# Mutations in a nanobody against a DUF4279 domain-containing protein

The target, a DUF4279 domain-containing protein from Burkholderiales: MQRHTLYAYVDGSDLEVVAASIEERLLLLAAAPGWVTSSPTVVNQKANVPGCRPGDLPDWDLGINLALPDPGAEPDGWFSDVERIAGQLAKLHAAFGREFVIGIADNVRGIAEDLFFIESDAPDLDRLRSAIGVRGG

The starting nanobody, numbered sequentially along its chain: QLQLQESGPGLVKPSETLSLTCTVSGGSVRIILVYWGWIRQPPGKGLEWIGHINYYGFTYYEPSLENRVTISVDTSKNQFSLKLSSVTAADTAVYYCARIHTLVNNEHRGQGTLVTVSS

All structures and binding outcomes here were predicted by computation, not measured.

## V104→N

The starting nanobody served as the first template. Its V104, in CDR3, rested against target A105 and G110. Introduced into this binder, V104→N was a predicted setback for binding. The mutant could not be placed reliably on the target, but a polar amide probably suited this small nonpolar contact less well than valine.

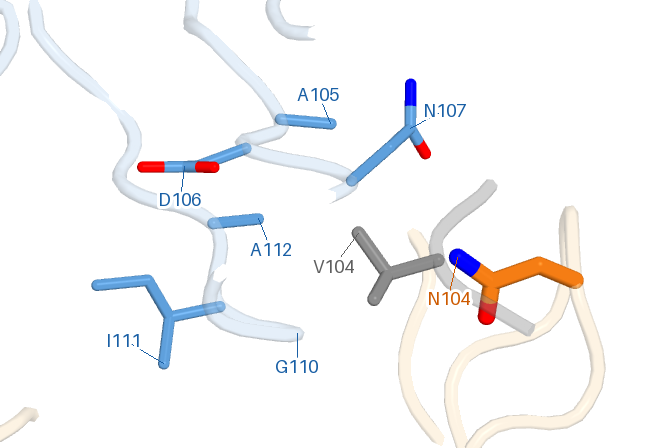
V104→N laid onto the template's pose near target A105 and G110, with the old side chain gray, the new one orange and target residues blue. Here and below, any dashes link polar atoms that lie close in one sampled model; the description keeps to bonds found in a majority of the models.

## Y55→R

In CDR2, binder Y55 formed a hydrogen bond with target D11. Set against the template, the Y55→R mutant showed superior predicted binding and became the new template. R55 made salt bridges with target D11 and D114, suggesting that a long, positive side chain suited this acidic pair. Elsewhere, binder Y35 switched its hydrogen bond from target D59 to D61.

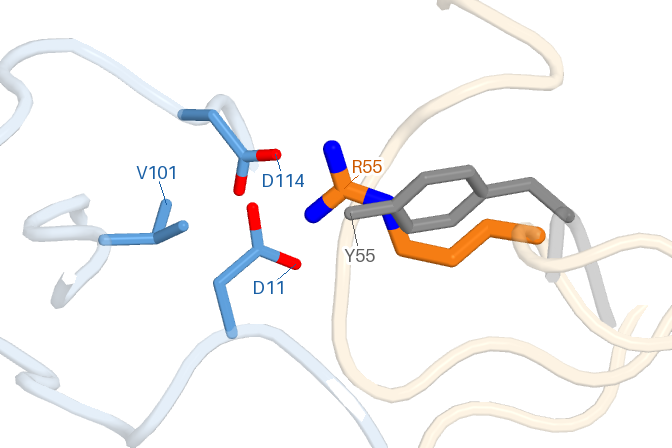
Y55→R beside target D11, V101 and D114.

## Y56→R and V104→P

Binder Y56 lay along target D11, G12 and S13, hydrogen-bonding to D11 and the G12 backbone, while binder V104 touched target G110. Together, Y56→R and V104→P badly hurt predicted binding and left no dependable model of the complex. Arginine may have fitted the target loop poorly, or proline may have distorted CDR3; their effects could not be separated.

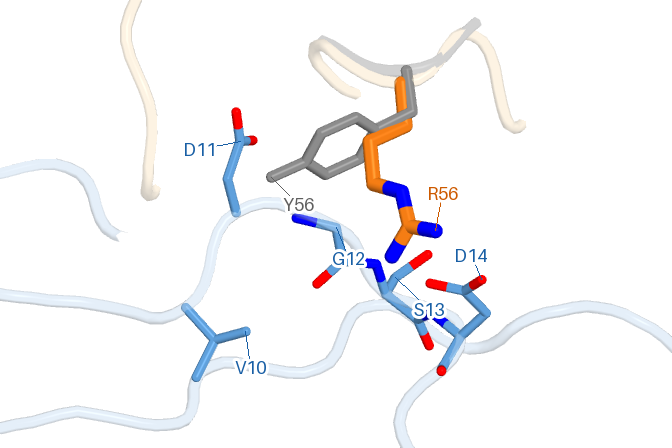
Y56→R laid onto the template's pose near target D11, G12 and S13.

## I32→Y

In CDR1, binder I32 nestled among Y7, Y9, V101 and D114 on the target's strands, with a backbone hydrogen bond to D114. As a result of I32→Y, much of the predicted affinity was lost. The new contacts were uncertain, but the ring was plausibly too large for the space isoleucine had filled.

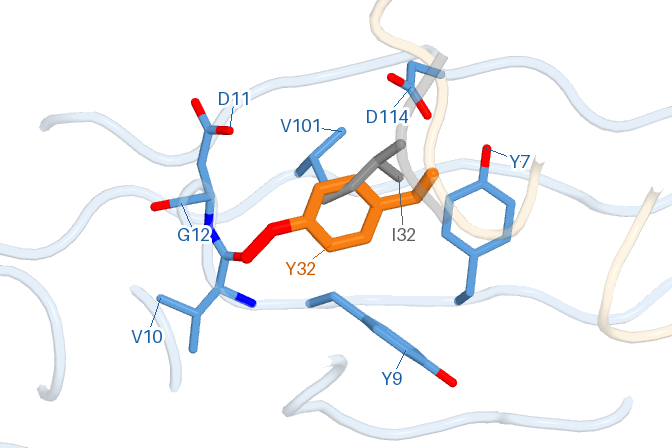
I32→Y among target Y7, Y9, V101 and D114.

## N54→H

Binder N54, in CDR2, made a hydrogen bond to target D59. The N54→H mutant's computed binding fell far short of the template's. No trustworthy arrangement of the two proteins emerged. Histidine can also form hydrogen bonds, so its bulk or geometry may have been the difficulty.

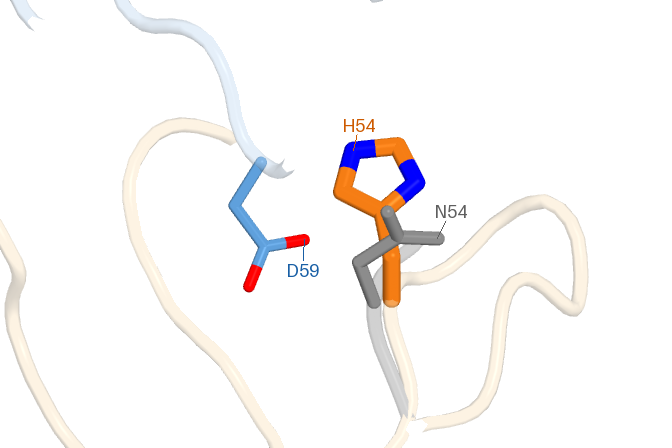
N54→H laid onto the template's pose beside target D59.

## R30→Y and Y60→R

Binder R30 only grazed target D114. Binder Y60 leaned on target V49, C52 and D59 and hydrogen-bonded to the L57 backbone. Introduced together, R30→Y and Y60→R were roughly neutral for predicted binding, and the template was kept. Y30 remained peripheral, while R60 still touched target V49 and formed a salt bridge with D59. That charge pairing may have offset the contacts lost with tyrosine.

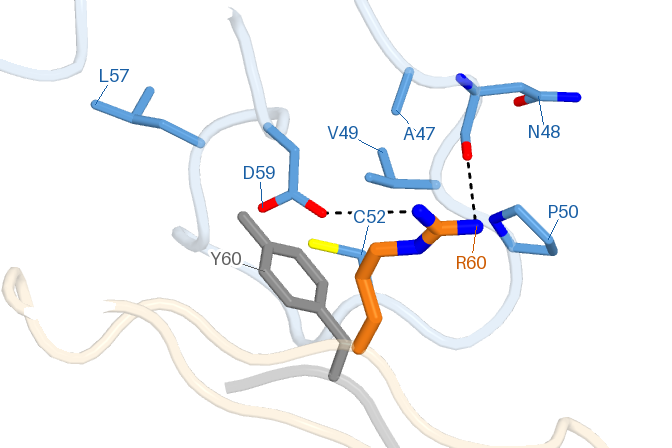
Y60→R near target V49, C52, L57 and D59.

## Y56→N

This mutation removed the binder ring that covered target D11, G12 and S13. Compared with the template, Y56→N was about equal in modelled binding and was not carried forward. N56 merely brushed target G12 and S13, while binder F58 gained contacts with target V49 and P58. The tyrosine's interactions thus appeared dispensable, or at least open to compensation.

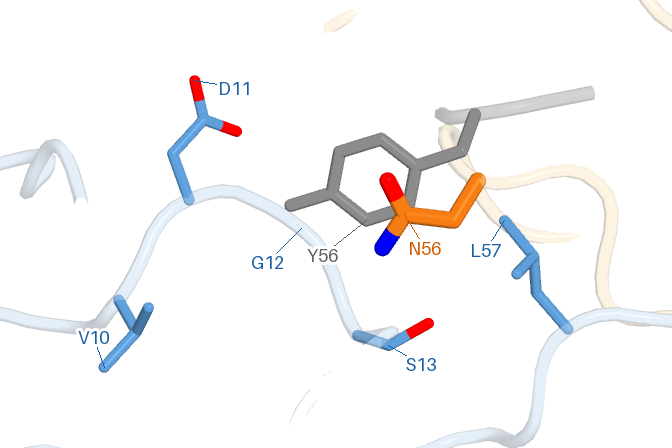
Y56→N beside target D11, G12 and S13.

## Y56→E

The same binder tyrosine, hydrogen-bonded to target D11, was next replaced by glutamate. The Y56→E change severely hurt predicted binding, and its contacts could not be assigned with confidence. Since asparagine had been tolerated, losing the ring was an unlikely cause. Repulsion between the new carboxylate and target D11 was more plausible.

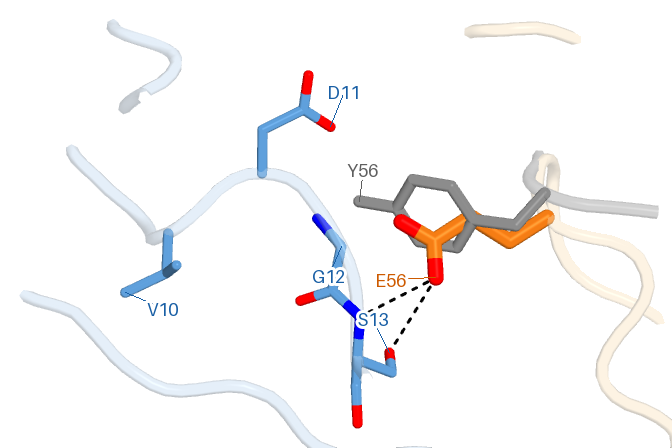
Y56→E beside target V10, D11, G12 and S13.

## L33→M

Binder L33, in CDR1, sat against target Y7, Y9 and D61. With L33→M, computed affinity dropped sharply, and the mutant had no convincing placement. Both side chains are hydrophobic and similar in size, so shape probably mattered: branched leucine may have fitted the two tyrosines better than flexible, unbranched methionine.

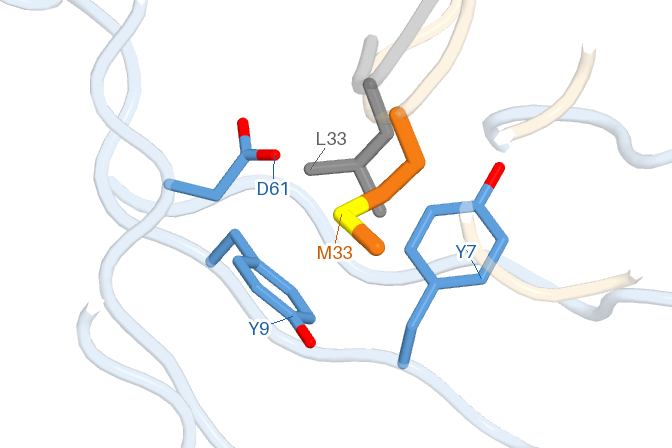
L33→M against target Y7, Y9 and D61.

## I31→Y and L33→K

Binder I31 contacted target A112 and E113, and binder L33 met target Y7, Y9 and D61. The mutant carrying I31→Y and L33→K greatly underperformed the template in predicted binding and gave no reliable complex. Given the methionine result, losing leucine could have been enough, even though lysine might have paired with target D61. The effect of I31→Y alone remained unknown.

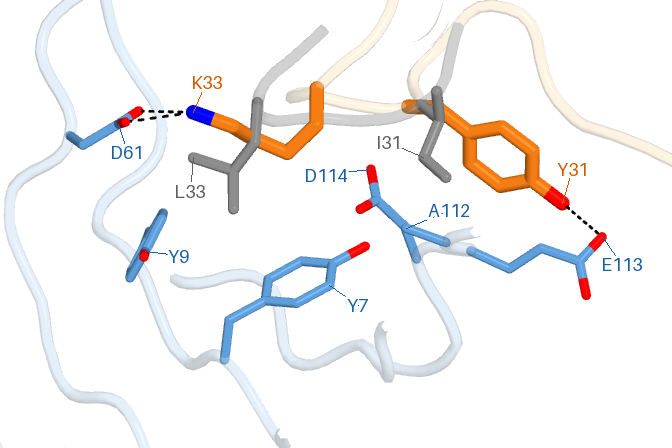
I31→Y and L33→K near target Y7, Y9, D61, A112 and E113.

## H101→D

In CDR3, binder H101 rested on target A112. Introduced into the template, H101→D was a predicted improvement for binding and was carried forward. D101 hydrogen-bonded to the backbone of target A112. Binder R99 now did so too, and also lay against target I111. A short carboxylate readily accepts a hydrogen bond from a backbone amide, and it may also have helped position the binder's arginine.

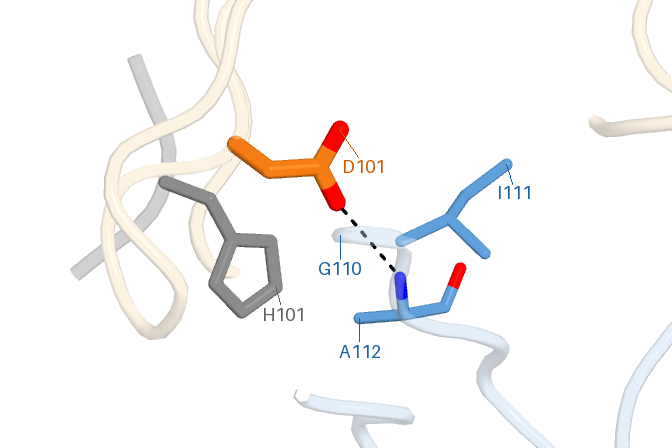
H101→D beside target G110, I111 and A112.

## I32→R

In the new template, binder I32 touched target Y7, V101 and D114 and retained its backbone hydrogen bond. Set against this template, I32→R was far inferior in predicted binding, with no credible bound structure. As with tyrosine, a larger, more polar side chain seemed unsuited to this snug site, despite the acidic residues nearby.

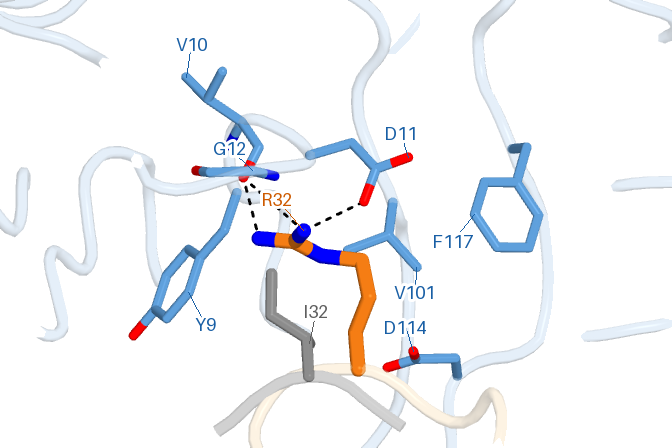
I32→R among target Y9, D11, V101 and D114.

## T59→R and Y61→R

In CDR2, binder T59 lightly touched target G51 and D56, and binder Y61 lay against target R53. Together, T59→R and Y61→R helped predicted binding, and this mutant became the template. R59 only skimmed target D56, and R61 sat near the like charge of target R53, so the direct contacts did not explain the gain. Added positive charge may have suited the generally acidic site, but neither mutation could be credited alone.

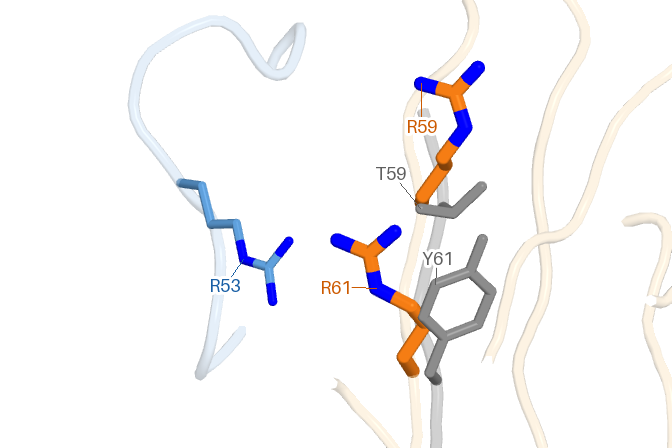
T59→R and Y61→R with target R53.

## N54→G

By now, binder N54 made only marginal contact with target D59. As a result of N54→G, predicted affinity was lost, so asparagine stayed. G54 had no consistent target contact, although binder R59 gained a salt bridge with target D56. With both histidine and glycine disfavored, asparagine may have been supporting the shape of CDR2.

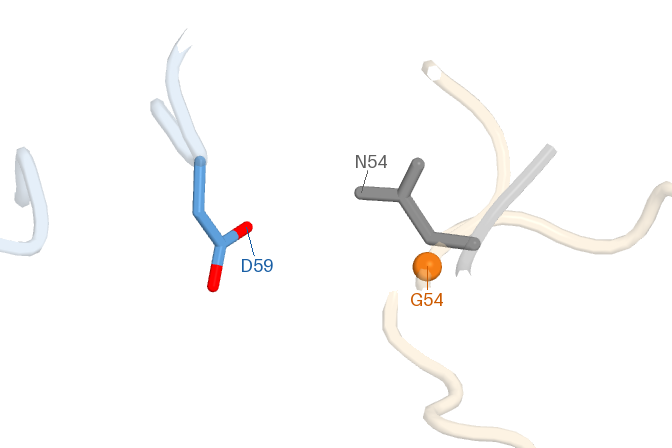
N54→G near target D59.

## R30→K

Binder R30, in CDR1, still scarcely reached target D114. The R30→K mutant's predicted binding paralleled that of the template, which was retained. K30 made the same glancing contact, and binder R59 formed a salt bridge with target D56. Exchanging one positive side chain for another at the rim probably altered little.

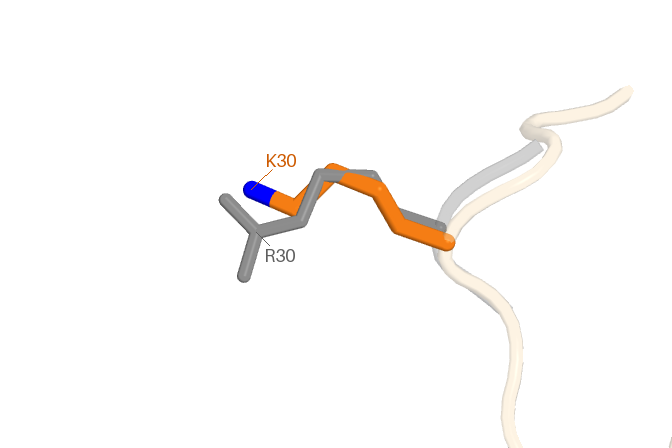
R30→K, with no target residue close enough to be drawn.

## The final design

The best design combined Y55→R, T59→R, Y61→R and H101→D. Its predicted binding was far better than that of the starting nanobody, and its interface was modelled with moderate confidence.

Its sequence: QLQLQESGPGLVKPSETLSLTCTVSGGSVRIILVYWGWIRQPPGKGLEWIGHINRYGFRYREPSLENRVTISVDTSKNQFSLKLSSVTAADTAVYYCARIDTLVNNEHRGQGTLVTVSS

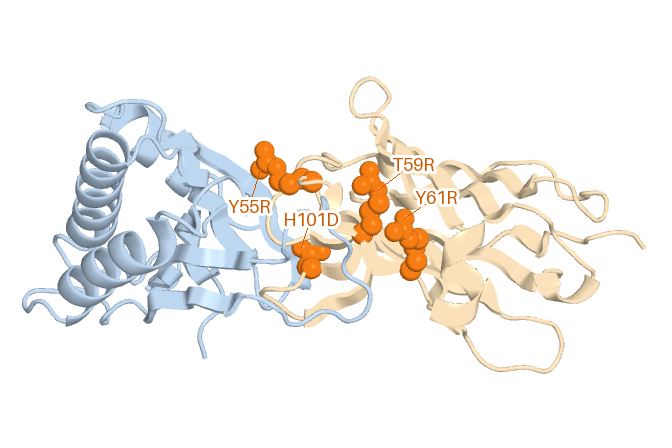
The whole final complex, with the target pale blue, the binder pale orange and the side chains that differ from the start as orange spheres.

## What this target wants from a binder

The predictions favored branched hydrophobic side chains against the target's strands: binder I32 on target Y7 and V101, and binder L33 on target Y7, Y9 and D61. Beside them, they favored arginine at binder position 55, bridging target D11 and D114. In CDR3, they preferred aspartate at 101, joining binder R99 on the backbone of target A112, and valine at 104 against target G110. Asparagine was preferred at binder position 54, and arginines at 59 and 61 were favored as a pair.

The predictions argued against bulky or charged residues at binder position 32, even a conservative methionine at 33, and a negative charge at 56, next to target D11. Binder position 30 appeared tolerant, and 56 accepted a small neutral amide. Positive charge was favored in parts of CDR2, but not at the expense of the close hydrophobic fit of CDR1.